Designing a minibinder against sperm associated antigen 6

The target, sperm associated antigen 6: MVAELATRPQNIETLQNAGVMSLLRPLLLDVVPTIQQTAALALGRLANYNDDLAEAVVKGDILPQLVYSLAEQNRFYKKAAAFVLRAVGKHSPQLAQAIVDCGALDTLVICLEDFDPGVKEAAAWALGYIARHNAGNGA

The starting design, a minibinder of 85 residues: NVLMVALLILQALINVAAGDTREGYRLFREARRYAEENGTSPEAESLFRAFEEYMDALEAGDDEGAEDAFNNLAAQIVRVLRRAN

The two are predicted to dock like this:
């Protein structure tokens, strides 16, 4: 019952039409690390919802910032950035290629050796989606 | 303070929209704890009230009430985010 009312497509459309993604993007550059992490998690959850939202995240030009953030020493922000890349890369070959084009592969491979299991897991899933899509695409 | 509350409530709302009401409530409680620890405000309390009204309408099966509550909460979150920019 609650899940049926809560998951109506118009709920997410309302947030998207209000411009939530464009309001979240500047916060990825905020000086306060907890704000950066929390904004990244919100974007990742939106991107995970469907391919239209994932495309909107890519059009926001945040992928280069996320790749840069994977090199940070703050494992909590690194985990959030890896989650966003995983969420974007799962939807289509085009989105997986966008992750490759922004230079994420080397950084994701390094994240497989991270001591944080959450970072390892997110990187492994992102690389797996990229490999699956690229194998079919011939990139 | 109110920016962090709005971001956490936004994540709660997204999780509920994805069907994960348990995670939605967890994030709501995290936002309340944050406000208790860092100082609350009338606007933060308004966000908490709006989220509770949304979840109450969902639990009651009140379709129109849930839609109205969602729109009200979304508008409050957006206002906070716009000021941060």
């Amino acid at each position: 019952m609650v899940a049926e009312l809560a998951t109506r497509p118009q709920n997410i459309e309302t947030l998207q039409n209000a411009g939530v993604m464009s309001l979240l993007r500047p916060l990825l550059l905020d000086v306060v690390p907890t704000i950066q992490q929390t904004a990244a998690l919100a974007l990742g959850r939106l991107a995970n919802y469907n391919d239209d939202l994932a495309e909107a995240v890519v059009k926001g030009d945040i992928l280069p910032q996320l790749v840069y953030s994977l090199a940070e020493q703050n494992r909590f922000y690194k985990k959030a950035a890896a989650f966003v890349l995983r969420a974007v890369g799962k939807h289509s070959p085009q989105l997986a290629q966008a992750i490759v084009d922004c230079g994420a592969l080397d950084t994701l491979v390094i994240c497989l050796e991270d001591f944080d299991p959450g970072v390892k897991e997110a990187a492994a899933w992102a690389l797996g989606y990229i490999a699956r899509h690229n194998a079919g695409n011939g990139a | 303070n109110v920016l962090m509350v709005a971001l956490l409530i936004l994540q709660a709302l997204i999780n509920v929209a994805a069907g994960d009401t348990r995670e939605g409530y967890r994030l709501f409680r995290e936002a309340r704890r944050y406000a208790e620890e860092n100082g609350t405000s009338p606007e933060a309390e308004s966000l908490f009230r709006a989220f509770e009204e949304y979840m109450d309408a969902l639990e009651a099966g009140d379709d129109e009430g849930a839609e109205d509550a969602f729109n009200n909460l979304a508008a409050q979150i957006v206002r906070v985010l716009r000021r941060a920019n």

The site is mostly helical. It offers a hydrophobic surface that includes target L15, V20, L23, L24, L27 and I35, along with the polar T38, the charged R45 and the aromatic Y49. Target R8 and N11 lie in a loop. The binder approaches mainly with helices 1 and 4, with some help from helix 3. Every structure and binding effect we discuss is computed, not measured. Each variant is made from the best design so far, the working design, and compared with it.

1. We begin with L10D+F70W, and predicted affinity is far lower. Binder L10, on helix 1, lies against target L15, V20 and L24, while binder F70, on helix 4, meets target N11, T14 and L15. The variant cannot be placed reliably on the target. A carboxylate among hydrophobic side chains is a likely cost, though the bulkier tryptophan may contribute too.

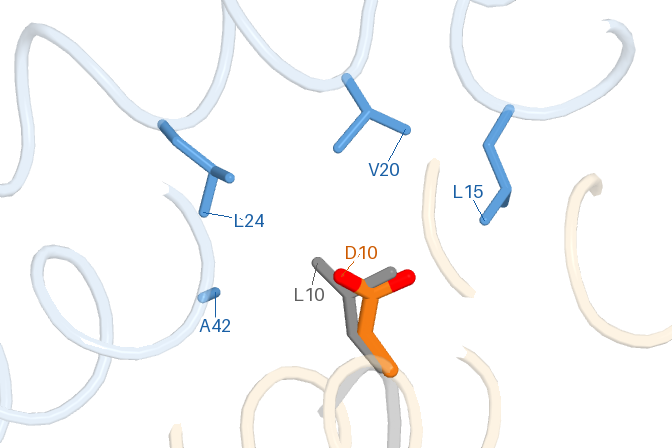
L10D near target L15, V20, L24 and A42, overlaid on the working design's pose, with the old side chain gray, the new one orange and the target's residues blue. These views use one predicted model apiece and draw its polar contacts as dashes; the text counts only contacts that most of the models share.

2. D63E+L81E underperforms in silico. Both positions are on helix 4. The longer E63 keeps the salt bridge to target R8, but E81 gives up leucine's contact with target L23. Binder R82 and N85 also lose hold of L23, although R82 finds a salt bridge to target D30. The loosening around L23 is the likelier cause, but the mutations are not separated.

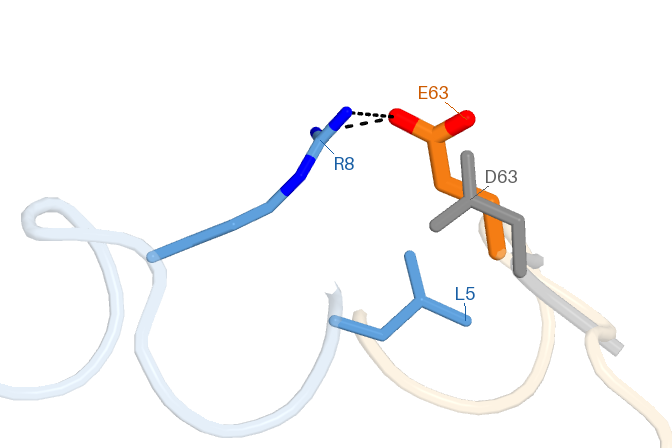
D63E with target L5 and R8.

3. For N85Q, the predicted effect is positive. This last residue of the binder, just beyond helix 4, keeps its hydrogen bond to the backbone of target L23, while its packing shifts from target P26 to L23 itself. The extra methylene may let it bond to that residue and rest against it at once. The variant becomes the working design.

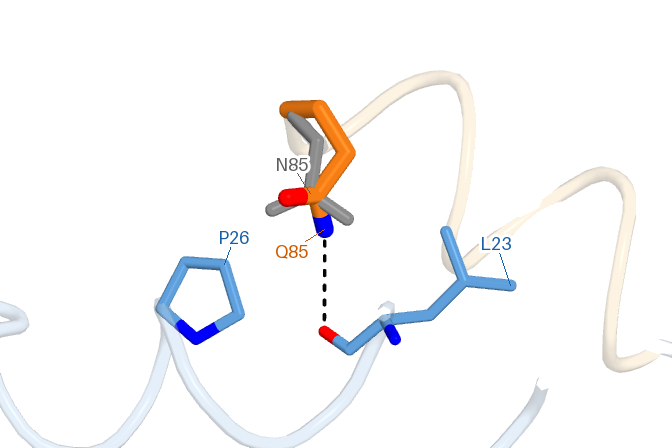
N85Q with target L23 and P26.

4. With A18I+A74S, predicted affinity is lower. On helix 1, isoleucine meets target Y49 just as alanine does. On helix 4, serine only grazes target L15, where alanine grazes both T14 and L15. Elsewhere, hydrogen bonds form to target R8 and N11, and some packing with target L5 and A6 disappears. These mixed changes do not clearly explain the result.

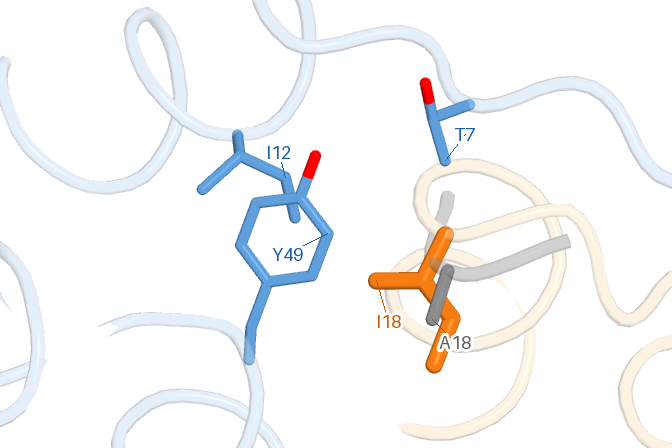
A18I with target T7, I12 and Y49.

5. The pair L8F+Y54I underperforms in silico. Binder L8, on helix 1, rests on target T38, a contact the phenylalanine does not maintain. On helix 3, Y54 brushes target A6 and N11, whereas isoleucine makes no lasting contact. Binder L58, D63 and F70 also lose some packing. Either mutation could be responsible, since each gives up a contact and adds none.

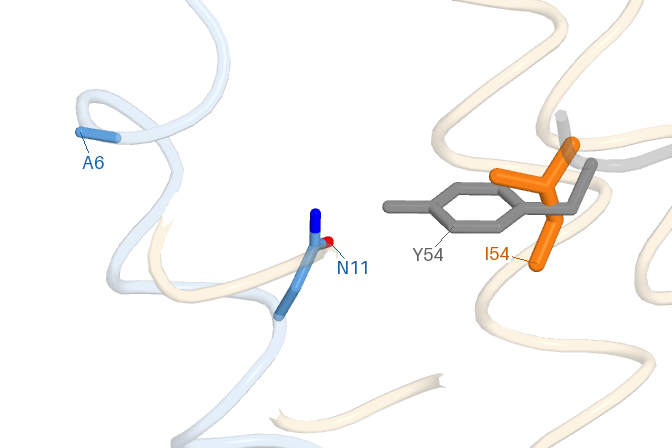
Y54I with target A6 and N11.

6. L81V has a strongly negative predicted effect. Valine still reaches target L23, but binder L8, L58 and D63 lose contacts with target T38, A6 and L5, respectively. Perhaps the shorter, beta-branched side chain, which is less suited to a helix, changes how the whole binder sits. The local contact alone does not account for so large a drop.

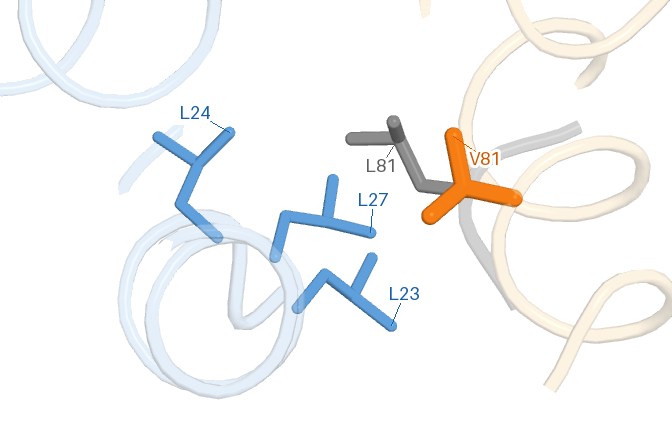
L81V with target L23, L24 and L27.

7. Predicted affinity is much lower for L8I+V78A. Isoleucine only skims target T38, against which leucine sits firmly. On helix 4, V78 lightly touches target A18, V20 and L23, and alanine no longer reaches V20. Binder L7 gains target A39, but packing with target L5 and A6 is lost. Both mutations plausibly loosen the fit, and we cannot divide the cost between them.

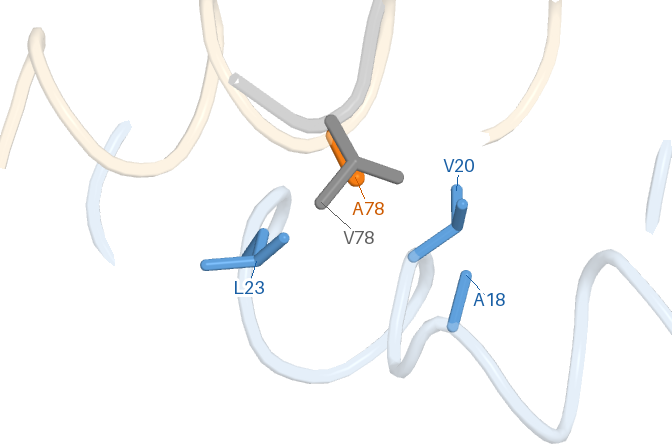
V78A with target A18, V20 and L23.

8. Next is L10S, which underperforms in silico by a wide margin. The leucine fits against target L15 and L24, and with serine there is no dependable binding arrangement. Because this mutation stands alone, it shows that position 10 matters in its own right. A small polar side chain presumably leaves that hydrophobic patch unfilled.

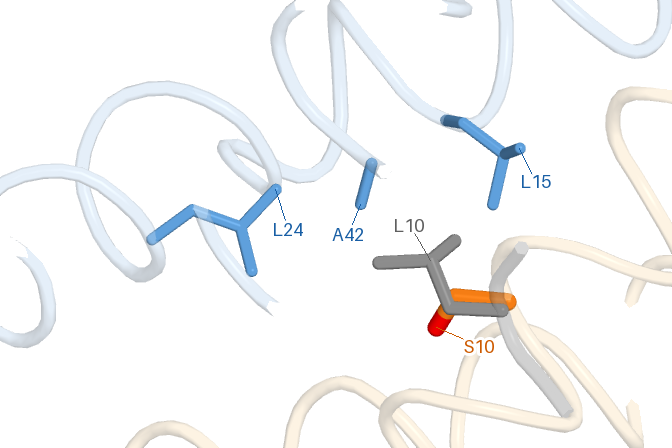
L10S with target L15, L24 and A42.

9. The predicted effect of A17T is negative. At this helix 1 position, threonine keeps alanine's contact with target I12 and adds target Y49, while binder L8 comes away from target T38. A branch so close to the backbone may strain the helix or nudge it out of place. An added contact does not guarantee a better design.

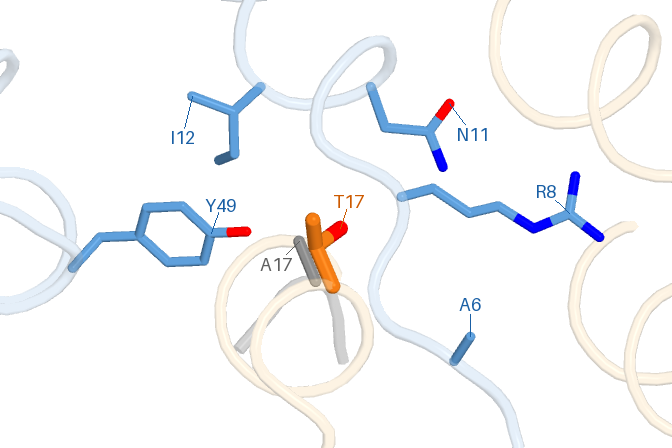
A17T with target A6, R8, N11, I12 and Y49.

10. L8F+N71M gives lower predicted affinity. On helix 4, methionine turns a glancing contact with target T14 into real packing, but F8 only brushes target T38. Other contacts are traded, with gains at target R8, N11 and I12 and losses at L5 and A6. Phenylalanine again fits T38 less well than leucine, although the methionine may share the cost.

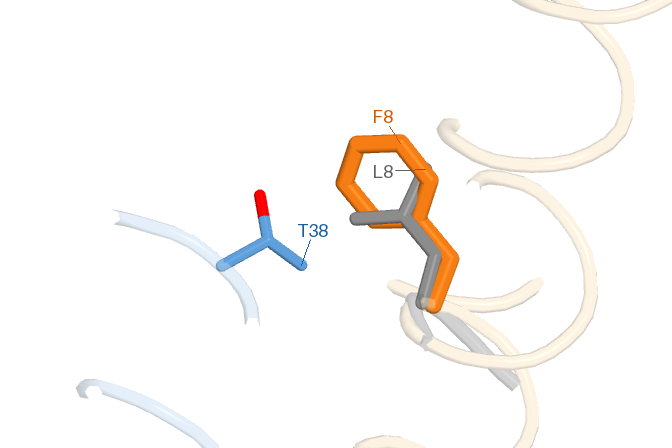
L8F with target T38.

11. For L8F+L10R, the predicted effect is strongly negative. The original leucines cover target T38, L15 and L24, and without them the binder's position is uncertain. Arginine is long, but it brings a charge to the hydrophobic patch at position 10. That fits the aspartate and serine results, though F8 is present as well.

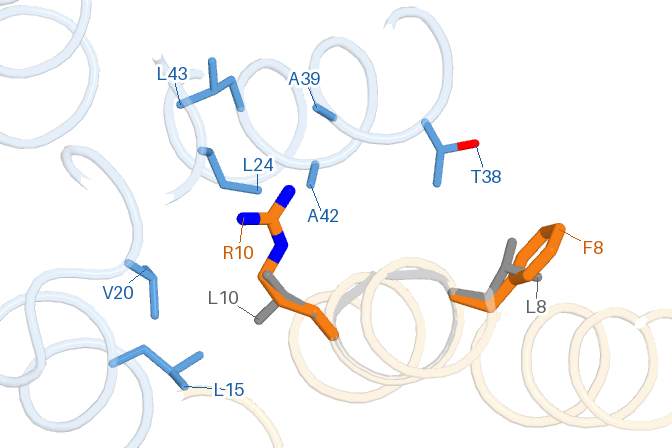
L10R+L8F overlaid on the working design's pose, with target residues including L15, V20, L24 and T38.

12. L58F underperforms in silico. From helix 3, leucine nestles against target V2, L5 and A6, near the start of the target chain. Phenylalanine leaves these and meets target A3 instead. The rigid ring probably cannot occupy the space that suits the leucine.

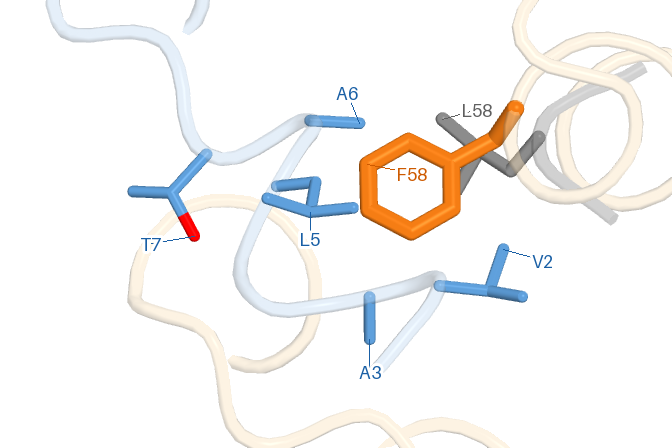
L58F with target V2, A3, L5, A6 and T7.

13. With I14V+N15S, predicted affinity is higher. Both sit on helix 1, where the smaller valine preserves the packing with target R45 and L46. Binder N15, hydrogen-bonded to R45 in the starting model, is only marginally in contact in the working design, and serine restores a hydrogen bond. Smaller side chains may accommodate R45 better, though neither mutation is tested alone. We carry both forward.

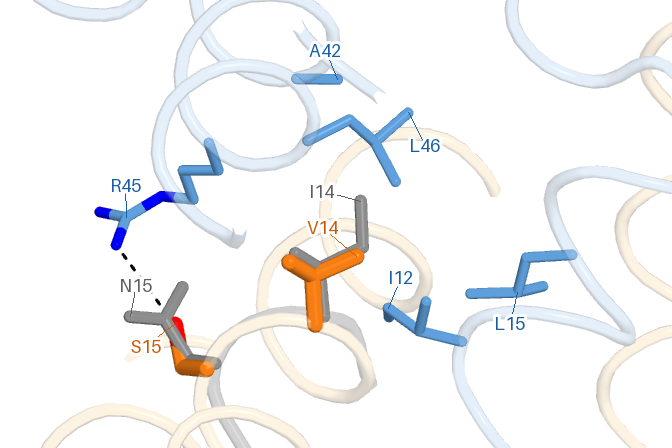
I14V+N15S with target I12, L15, A42, R45 and L46.

14. V2P+A17R outperforms the working design in silico. Binder position 2, at the start of helix 1, has no persistent target contact before or after. A17 by now only skims its target neighbors, whereas arginine lies against target I12 and Y49, with a backbone hydrogen bond to Y49. Binder V14, A74 and V78 gain packing, while L13, L58 and D63 lose some. Arginine's long, flexible stem may offer reach without threonine's branching, but proline, well tolerated in a helix's first turn, could also help. Both join the working design.

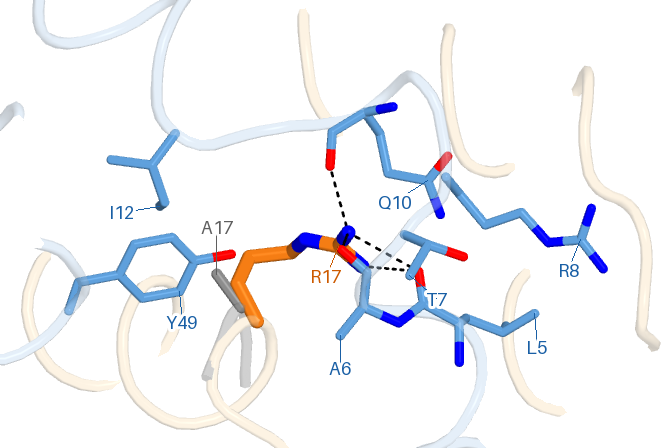
A17R with nearby target residues, including R8, I12 and Y49.

15. L7R+R17S has a large negative predicted effect. Binder L7, on helix 1, spans target L27, T38 and A39, and R17 holds target I12 and Y49. The variant yields no trustworthy placement. It likely puts a charge into a largely nonpolar contact while also giving up the reach of R17, and either could be costly.

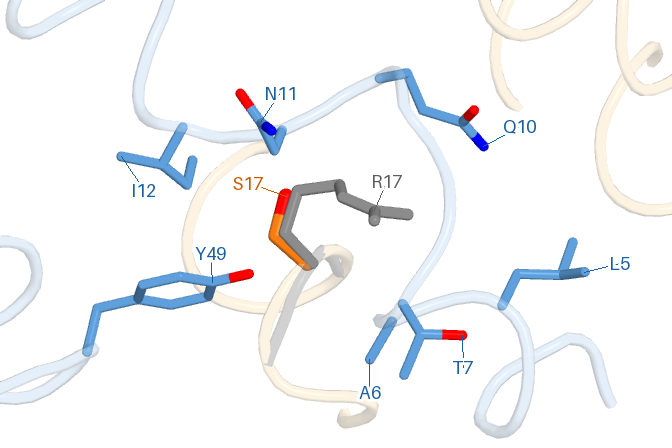
R17S overlaid on the working design's pose, with target residues including N11, I12 and Y49.

16. Predicted affinity is far lower with L7Q+L8F. The two leucines together cover target L27, T38 and A39. Neither replacement keeps a stable contact, and the binder adopts a different pose. This suggests that even an uncharged polar residue suits position 7 poorly, with the caveat that F8 accompanies it.

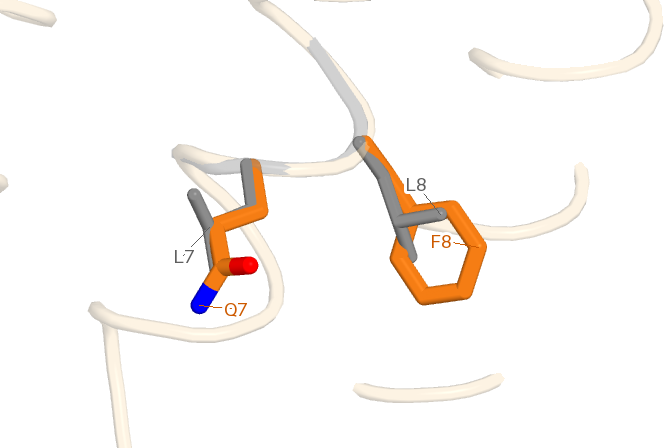
L7Q+L8F, with the working design overlaid on the variant's pose and no target residue near enough to draw.

17. F70Y+R82W underperforms heavily in silico. Binder F70 now sits against target N11 and I12, while tyrosine makes only faint contact with N11, E13 and L15. Farther along helix 4, tryptophan keeps the contact with target L23 but loses arginine's hydrogen bond to the backbone of target A18. Either the added hydroxyl or the missing bond could unsettle this helix.

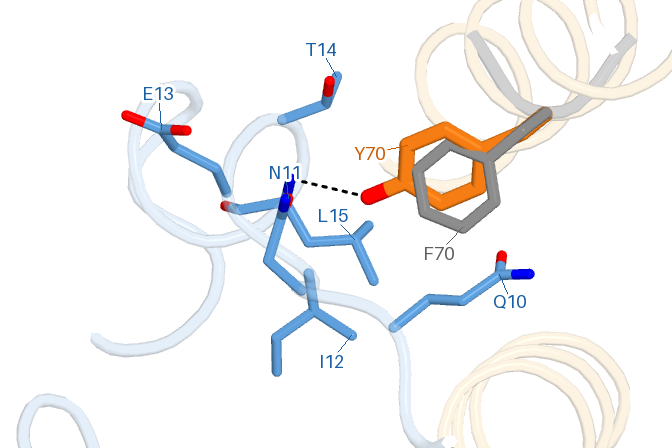
F70Y with target residues Q10 through L15.

18. For F70L, the predicted effect is about neutral. Leucine loses target I12 and only grazes N11, but binder N71 gains a hydrogen bond to target T14, and binder A74 settles against T14 too. These gains may offset the loss, so an aromatic ring appears dispensable here. The working design keeps F70.

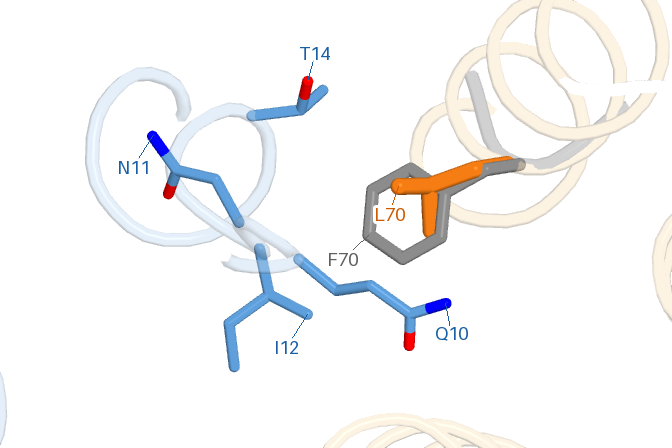
F70L with target Q10, N11, I12 and T14.

19. L10W+Q85R gives much lower predicted affinity. The original residues engage target L15 and L24 from position 10, and target L23 from position 85. The variant has no reliable docked arrangement. Tryptophan is hydrophobic but may be too large for the space, which would mean that position 10 needs the right size as well as the right chemistry. A cost from R85 cannot be excluded.

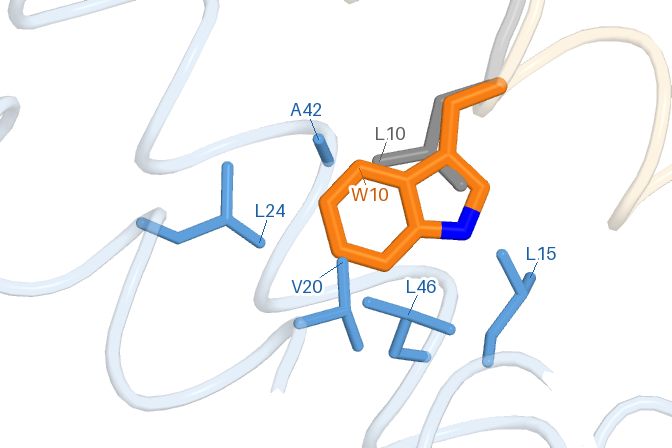
L10W overlaid on the working design's pose, with target L15, V20, L24, A42 and L46.

The best design overall is variant 14, which carries V2P+I14V+N15S+A17R+N85Q. It far outperforms the starting design in silico, and its interface is predicted with confidence.

Its sequence: NPLMVALLILQALVSVRAGDTREGYRLFREARRYAEENGTSPEAESLFRAFEEYMDALEAGDDEGAEDAFNNLAAQIVRVLRRAQ

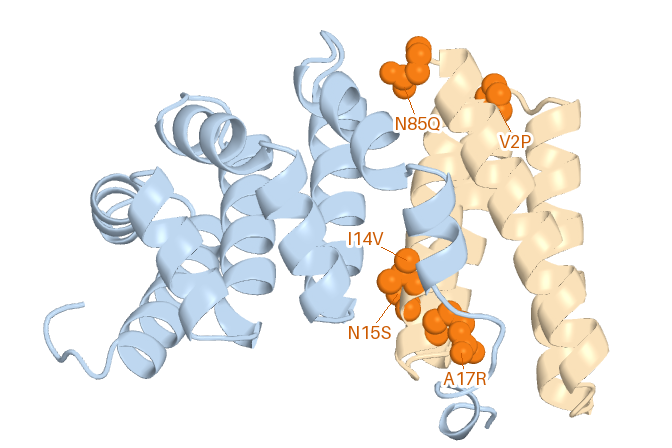
The final complex, with the target pale blue, the binder pale orange and the side chains that differ from the start as orange spheres.

So what does this target want? The predictions favor a hydrophobic face on helix 1, with binder L10 against target L15 and L24, and binder L3, M4, L7 and L8 covering target L27, I35, T38 and A39. The evidence is most direct for L10, since positions 7 and 8 change only in pairs and positions 3 and 4 are untested.

Around target R45, the favored design combines a compact V14 with hydrogen bonds from binder Q11 and S15 and a salt bridge from binder E23, although binder R26 leaves a like charge nearby. At position 17, it uses a long side chain to reach target I12 and Y49. At the end of the binder, the predictions favor L81 and Q85 against target L23, with R82 bonding to the backbone of target A18. Binder D63 pairs with target R8, and position 70 accepts phenylalanine or leucine.

The predictions argue against polar, charged or oversized residues at binder position 10, valine at 81, threonine at 17 and phenylalanine at 58. More tentatively, they disfavor polar or charged residues at 7 and any replacement tried for L8.